The target is a stress-response A/B barrel domain-containing protein from sordariomyceta, possibly a single domain of it.

Target sequence: MASKIVRITMFKLPLKEDQQKLLGFYKTLSETATKGGKPYILSLAAGPAYEDVRSQGFTLVARSEFKDMEDMKYYDDGCEAHAELKKGAKTLGVEGVMTVYYTPEVVKG

Starting minibinder sequence: QWEPVRFPSLPRIVIMRDRERGVYALAWRDENGELQVARARVQDPNASEAEVEATIRRAVRAAELLNQ

Computed backbone of the complex, before any changes:
């Protein structure tokens, strides 16, 4: 069995209106993303960060989950819905992006 | 409302400014020759040229990271 991949992307978006626009793009992504005509993103959740000095300017977080590395790489390189989100995000005042992806080794719940 | 703006340190980026909204529309060609676009927002109307340039550089880098 291939190992599940969790992906976290965080954005520095200072303007709340831009944060809401990006959340709208993630809603569209969640409704339209397919691989071979079928949904392939196992889960997706996105939302604004609460204010905290430790957040270091990151204001919006998206978490996605894929069944394996192949699907995560498809999200990067082949998914038209994700390409549309990337185009939309560039029209906003994004001042930083951090992306990590990993297989959970400690799980509770 | 869009006017051209020149930053000598950013010769490969075409920059148009909407002064009223504090928005900089950016266009450049990446290493593959493909057209890239982005927007930078500068909320402080009194921001220095250096502060504006730094914001533009962050927007360009963010756009490049989003392409990955």

Nothing here was measured: every structure and outcome is a computed prediction.

## Round 1: Arg58

The replacement was Arg58 to Tyr, in the binder's helix, where the arginine lay against target Glu95 and formed a salt bridge with it. Predicted target engagement fell far below that of the starting design, which was kept. The variant had no reliable pose, but losing the positive partner for Glu95 was a likely cause.

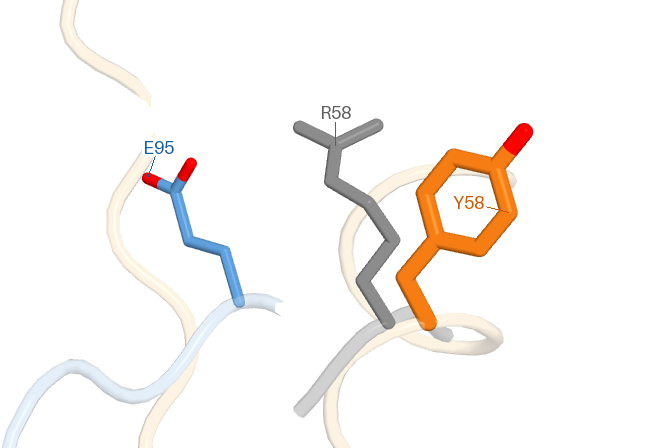
Arg58 to Tyr beside target Glu95, with the old side chain in gray, the new one in orange and target residues in blue. In every panel, a dashed line is a polar contact in that particular model; a bond that most other predictions lack is treated as absent in the text.

## Round 2: Arg39

Binder Arg39 to Trp changed a third-strand residue that rested on target Thr91 and made a backbone-to-backbone hydrogen bond with target Lys90. This binder was predicted to bind about as strongly as the starting design, which stayed in place. Tryptophan preserved both contacts, suggesting that the backbone mattered more here than the side chain.

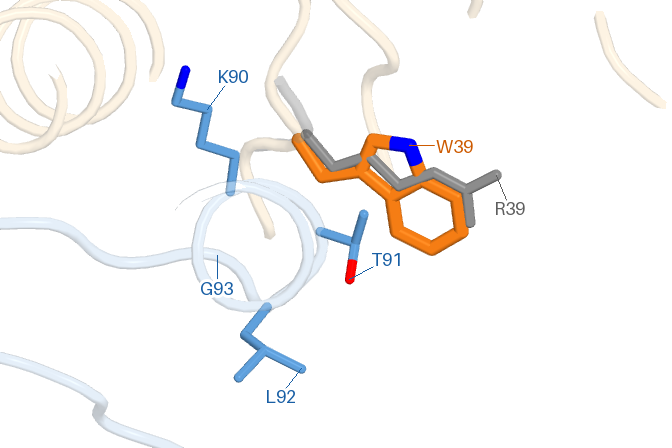
Arg39 to Trp near target Lys90, Thr91, Leu92 and Gly93.

## Round 3: Arg39 and the helix end

This round combined Arg39 to Tyr, Leu66 to Pro, Asn67 to Gln and Gln68 to Met in the binder. Arg39 had contacted target Lys90 and Thr91, Leu66 had packed against Lys90 and Val97, Asn67 had hydrogen-bonded to Lys90, and Gln68 had made a backbone hydrogen bond with Lys86. The variant was expected to lose much of its affinity and was dropped. It could not be placed with confidence. Proline disrupts helices and was a natural suspect, though its effect was not isolated.

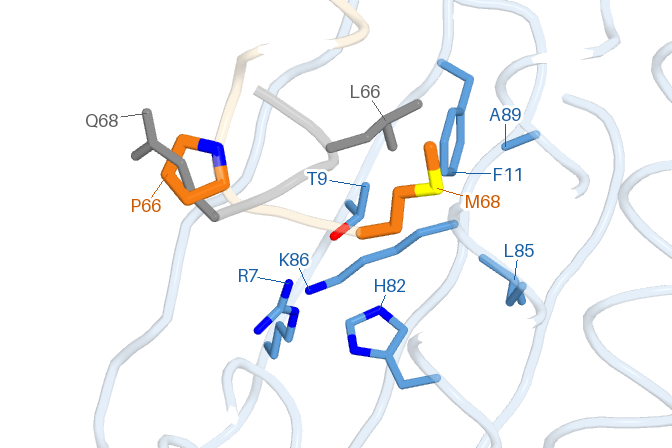
Leu66 to Pro and Gln68 to Met laid onto the earlier pose, near target Phe11, Leu85, Lys86 and Ala89.

## Round 4: Gln36, Ala63, Leu65 and Leu66

The binder replacements were Gln36 to Met, Ala63 to Phe, Leu65 to Gln and Leu66 to Gln. Gln36 had grazed target Lys90, Ala63 and Leu66 had packed against it, and both leucines had touched target Val97. Modelled engagement was greatly reduced, so the starting design remained. No dependable pose emerged. The glutamines may have weakened the hydrophobic contact with Val97, or phenylalanine may have crowded Lys90.

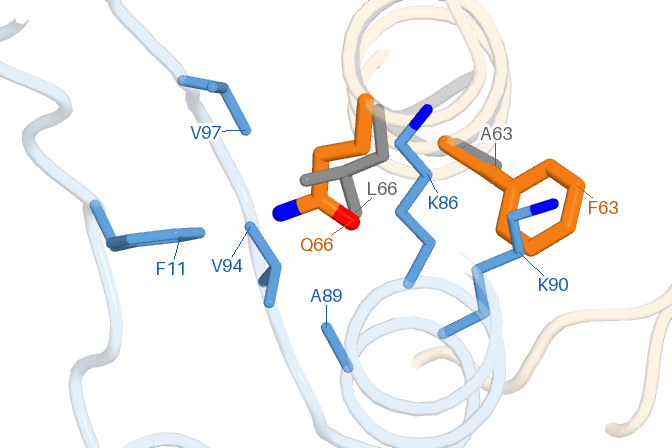
Ala63 to Phe and Leu66 to Gln laid onto the earlier pose, near target Lys86, Lys90, Val94 and Val97.

## Round 5: Arg58 and Ala63

Arg58 to Gln and Ala63 to Asn altered binder helix residues that had paired with target Glu95 and leaned on target Lys90, respectively. This binder was predicted to bind more weakly than the starting design and was set aside. Its pose was uncertain. As in round 1, Glu95 had lost its charged partner, although Asn63 may have shared the blame.

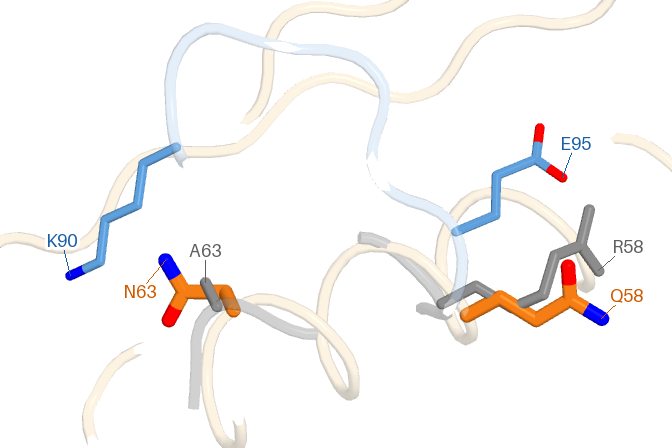
Arg58 to Gln and Ala63 to Asn beside target Glu95 and Lys90.

## Round 6: Arg41

Arg41 to Tyr was made in the binder's third strand. The arginine had touched target Leu15, Asp18 and Gly93, forming a salt bridge with Asp18 despite the like charge of nearby Lys21. The variant was expected to lose affinity and was not kept. Tyrosine retained only the Leu15 contact, so the pairing with Asp18 probably outweighed any repulsion from Lys21.

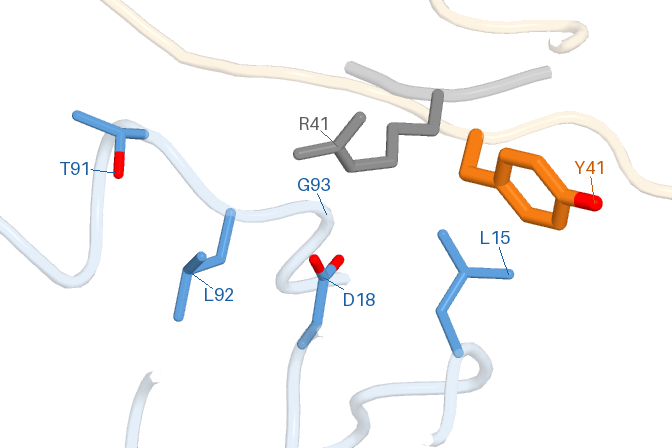
Arg41 to Tyr among target Leu15, Asp18, Thr91, Leu92 and Gly93.

## Round 7: Ala62

Ala62 to Gln enlarged a binder helix residue that sat against Val94 in a target loop. Computed engagement dropped sharply, and the starting design stood. With no trustworthy pose, the reason could only be inferred: the helix probably lay too close to the target here to admit a larger side chain.

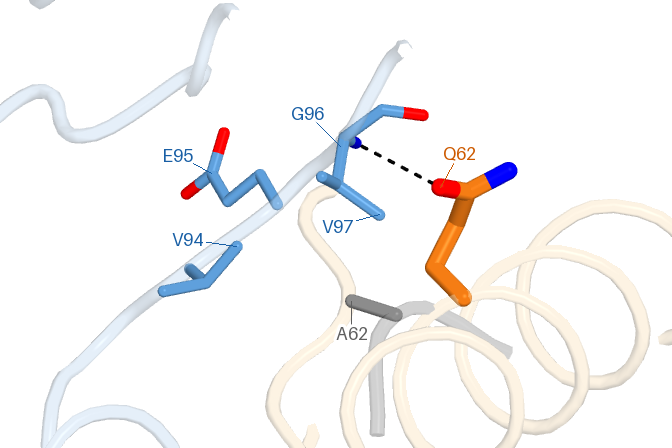
Ala62 to Gln facing target Val94, Glu95, Gly96 and Val97.

## Round 8: Leu66 and Asn67

Leu66 to Ile and Asn67 to Ser were made near the end of the binder's helix. The leucine had packed against target Lys90 and Val97, and the asparagine had hydrogen-bonded to Lys90. This binder was predicted to bind more strongly than the starting design and became the best design so far. Ile66 kept the leucine's contacts and added target Lys86, Ala89 and Val94, while Ser67 preserved the hydrogen bond. Isoleucine may have fitted better between the target's helix and strand, but neither replacement was tested alone.

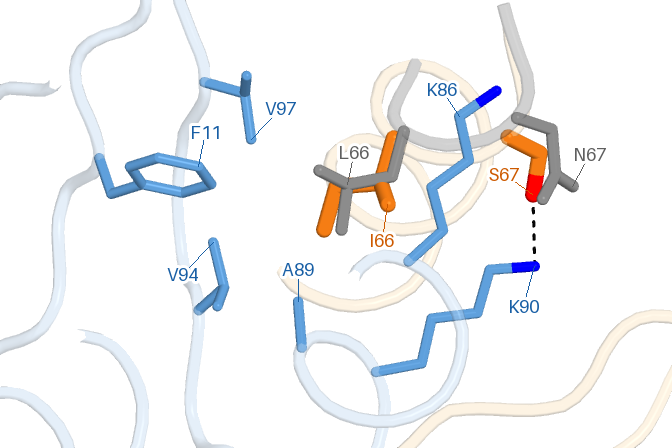
Leu66 to Ile and Asn67 to Ser near target Lys86, Ala89, Lys90, Val94 and Val97.

## Round 9: Ala59

Ala59 to Val changed a binder helix residue that only brushed target Val94. The variant was expected to gain a great deal of affinity, and it took over as the best design so far. Val59 packed against target Gly93. Binder Arg39 gained a backbone-to-backbone hydrogen bond with Gly93, and binder Arg41 a salt bridge with target Glu17. In exchange, Arg41 lost its contacts with Gly93 and the Thr91 backbone, and binder Leu65 left Val97. The compact, branched side chain probably filled a gap and helped seat the target loop against the binder's strand.

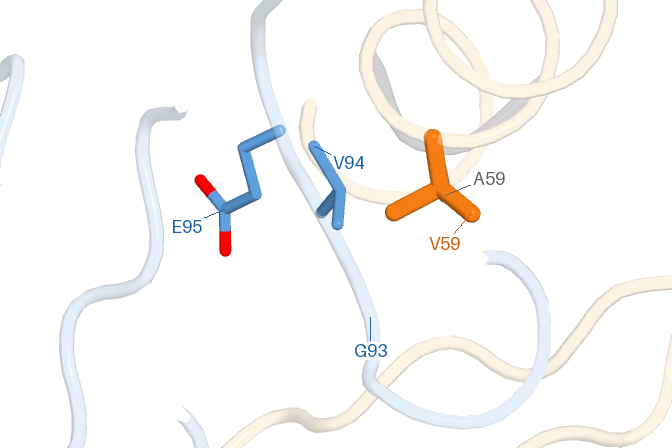
Ala59 to Val beside target Gly93, Val94 and Glu95.

## Round 10: Val37

Val37 to Glu placed a negative charge in the binder's third strand, where the valine had been just within reach of target Lys90. Predicted engagement was comparable to that of the best design so far, which was retained. The glutamate stayed on the fringe and formed no salt bridge, probably being too distant to help.

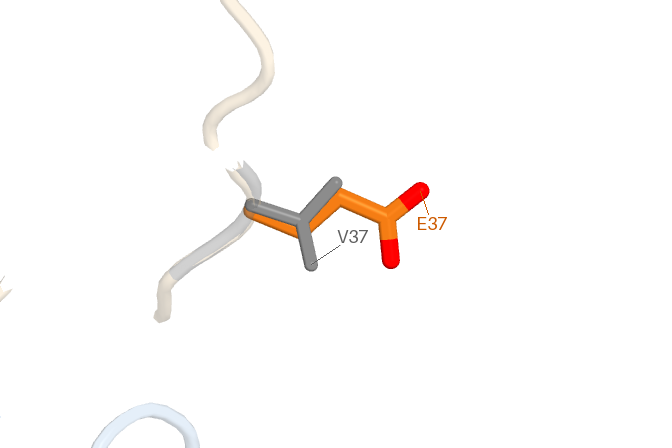
Val37 to Glu, with no target residue close enough to be drawn.

## Round 11: Arg41 and Ala62

Arg41 to Lys was paired with Ala62 to Gln in the binder. Arg41 had touched target Leu15 and formed salt bridges with Glu17 and Asp18, while Ala62 had lain against target Val94, Glu95 and Gly96. This binder was predicted to bind far more weakly than the best design so far and was discarded. Its placement was unresolved. Gln62 alone had been very costly in round 7, so the result said little about lysine at 41.

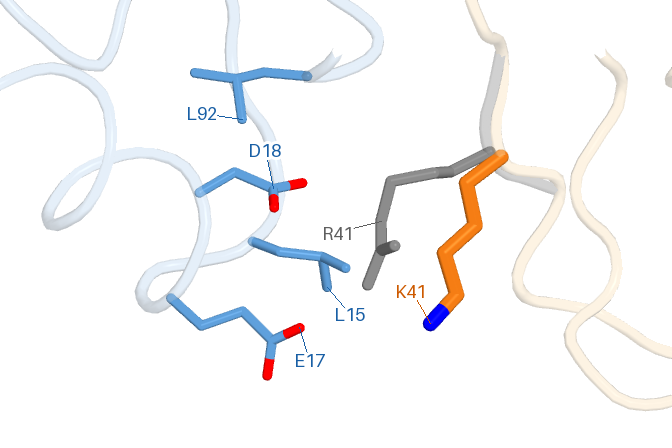
Arg41 to Lys laid onto the earlier pose, near target Leu15, Glu17, Asp18 and Leu92.

## Round 12: Val37, Arg39, Arg58 and Val59

The binder received Val37 to Ile, Arg39 to Lys, Arg58 to Lys and Val59 to Met. On the target, Val37 had skimmed Lys90, Arg39 had rested on Thr91 and bonded to the backbones of Lys90 and Gly93, Arg58 had paired with Glu95, and Val59 had touched Gly93. A large loss of affinity was predicted, and the variant was dropped.

Ile37 remained peripheral, Lys39 kept only the Lys90 bond, and Met59 merely grazed Val94. Lys58 touched Glu95 without a salt bridge, and binder Arg41 lost Asp18, though Ile66 picked up Ala89. Preserving charge was apparently not enough, but no single replacement could be blamed.

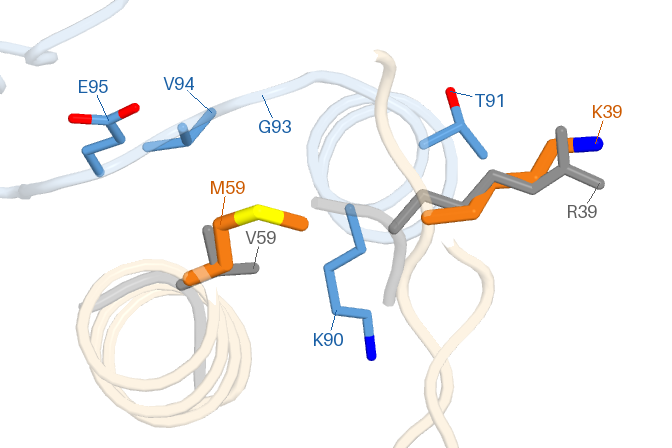
Arg39 to Lys and Val59 to Met near target Lys90, Thr91, Gly93, Val94 and Glu95.

## Round 13: Arg41 and Ser67

Arg41 to His and Ser67 to Leu replaced the binder residue that had bridged to target Glu17 and Asp18 and the one that had hydrogen-bonded to target Lys90. Modelled engagement fell steeply relative to the best design so far, which was kept. His41 packed against target Leu15 and Leu92 without salt bridges, and Leu67 made only glancing contact with Lys86 and Lys90. Binder Arg39 and Val59 both lost Gly93, and Arg39 also lost Thr91. Removing polar anchors on both sides probably loosened the middle of the interface.

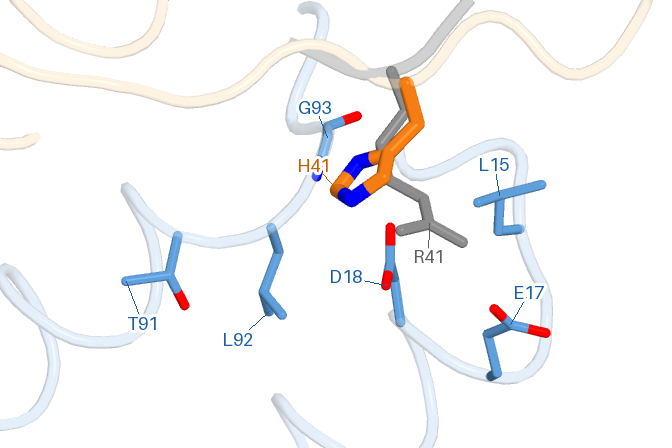
Arg41 to His near target Leu15, Glu17, Asp18 and Leu92.

## Round 14: Pro8, Val14, Gln36 and Arg39

The binder replacements were Pro8 to Ala, Val14 to Arg, Gln36 to Asp and Arg39 to Gln. Pro8, in a loop, and Val14, in the first strand, had no lasting target contact. Gln36 had hydrogen-bonded to target Lys90, and Arg39 had held Lys90, Thr91 and Gly93. This binder was predicted to bind more strongly and became the best design so far, with all four replacements carried forward.

Asp36 formed a salt bridge with Lys90, Gln39 kept the arginine's contacts, and Ala8 and Arg14 stayed clear of the target. Binder Arg41 shifted toward target Leu92 and the Thr91 backbone, giving up Glu17 and its packing against Asp18 but keeping the Asp18 salt bridge. The new charge pair at Lys90 was a plausible, unproven source of the gain.

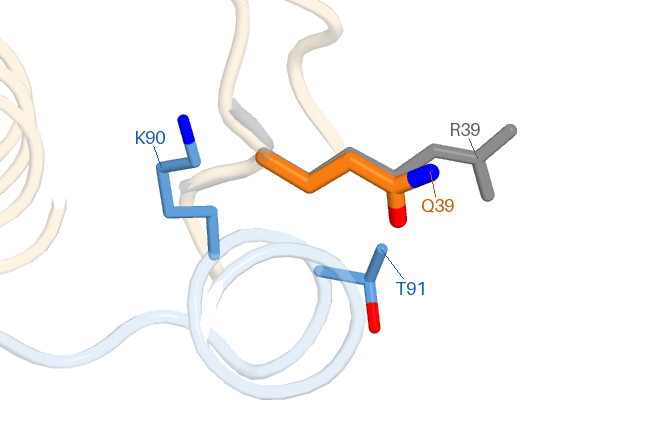
Arg39 to Gln beside target Lys90 and Thr91.

## Round 15: Ala40 and Ile66

Ala40 to Asn and Ile66 to Trp changed a binder strand residue that barely reached target Gly93 and a helix residue nestled among target Lys86, Lys90, Val94 and Val97. The variant was expected to lose substantial affinity and was not adopted. Asn40 still only grazed Gly93. Trp66 reached target Phe11 and Ala89 but kept only Val94 of the isoleucine's partners. Binder Gln43 gained Pro14, while Arg41 lost Thr91 and Leu92 and Ala62 lost Glu95. The large ring may have displaced the binder, although Asn40 could have contributed.

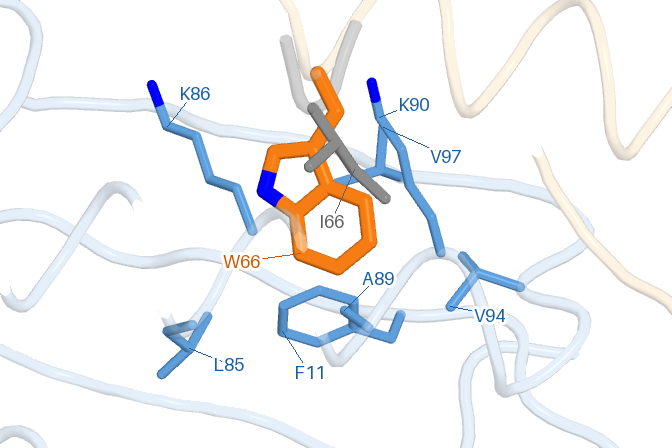
Ile66 to Trp among target Phe11, Lys86, Ala89, Lys90, Val94 and Val97.

## Round 16: Ala62

Ala62 to Val added bulk where the binder's helix lay against target Val94, Glu95 and Gly96. Predicted engagement was far below that of the best design so far, so alanine stayed. Val62 kept those contacts and, along with binder Leu65, gained target Val97, but Ile66 lost Val97 and Arg41 lost Leu15. Taken with the glutamine result, this suggested that even modest extra bulk here disturbed the fit.

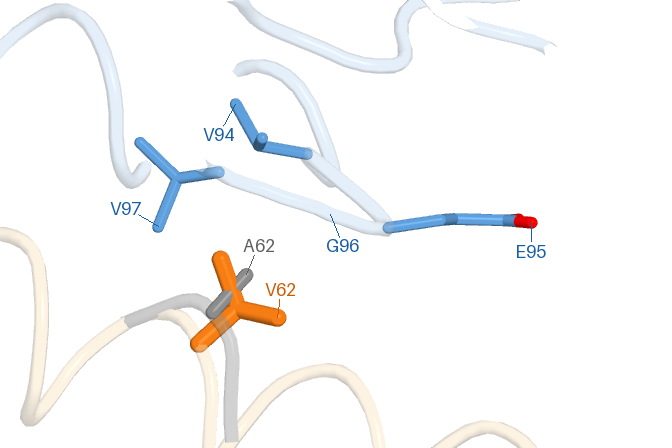
Ala62 to Val facing target Val94, Glu95, Gly96 and Val97.

## Round 17: Gln39

Gln39 to Arg restored the binder's original residue where glutamine had rested on target Thr91 and bonded to the Lys90 and Gly93 backbones. This binder was predicted to bind about as strongly as the best design so far, and Gln39 was retained. Arginine made the same contacts, while binder Arg41 moved from Thr91 and Leu92 back toward Asp18. The gain in round 14 therefore probably came from its other replacements.

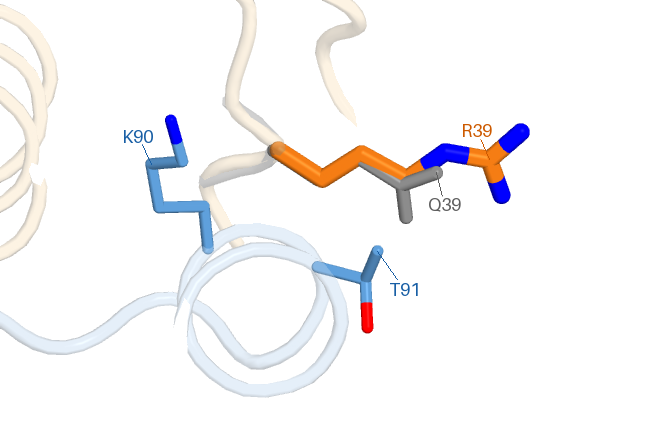
Gln39 to Arg beside target Lys90 and Thr91.

## Round 18: Val59 and Ser67

Val59 to Thr and Ser67 to Asp were made in the binder's helix. The valine by then packed against target Glu95, and the serine hydrogen-bonded to target Lys90. The variant was expected to have roughly the affinity of the best design so far and did not displace it. Thr59 only brushed Val94 and Glu95, Asp67 formed a salt bridge with Lys90, and binder Leu65 regained Val97. Both replacements may have been neutral, or the new bridge may have offset looser packing.

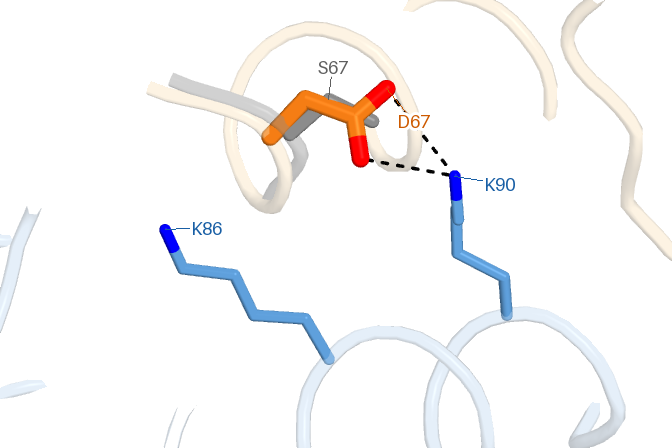
Ser67 to Asp near target Lys86 and Lys90.

## The final design

The best design overall came from round 14, with a confidently modelled interface and far better predicted binding than the start. It carried Pro8 to Ala, Val14 to Arg, Gln36 to Asp, Arg39 to Gln, Ala59 to Val, Leu66 to Ile and Asn67 to Ser.

Final sequence: QWEPVRFASLPRIRIMRDRERGVYALAWRDENGELDVAQARVQDPNASEAEVEATIRRVVRAAELISQ

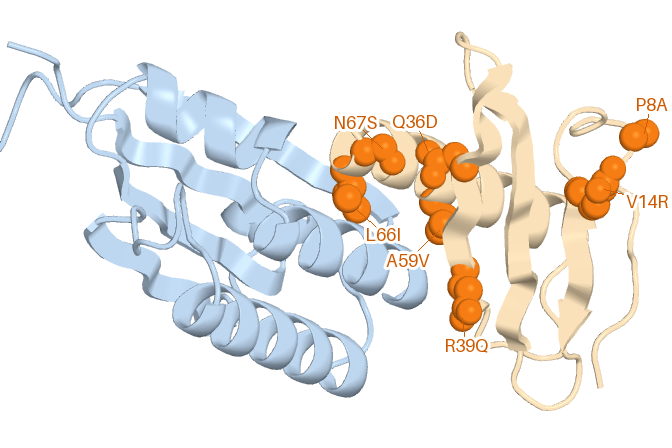
The final complex, with the target in pale blue, the binder in pale orange and side chains that differ from the start as orange spheres.

## What the target wants

The predictions favored a binder that held the target from Lys86 to Val97 with a strand and a helix. They favored arginine at binder positions 41 and 58, paired with target Asp18 and Glu95, and polar or acidic partners for target Lys90, such as Asp36 and Ser67. Position 39 bonded through its backbone and accepted arginine, glutamine or tryptophan, while position 37 mattered little.

Along the binder's helix, the predictions favored close fit: valine at 59, with threonine tolerated alongside Asp67, alanine at 62, and isoleucine at 66 against target Val94 and Val97. The clearest things to avoid were a larger residue at 62 and tyrosine in place of either anchoring arginine. Replacing Ala63, or putting proline, glutamine or tryptophan at 66, was also disfavored, though only in combination with other replacements.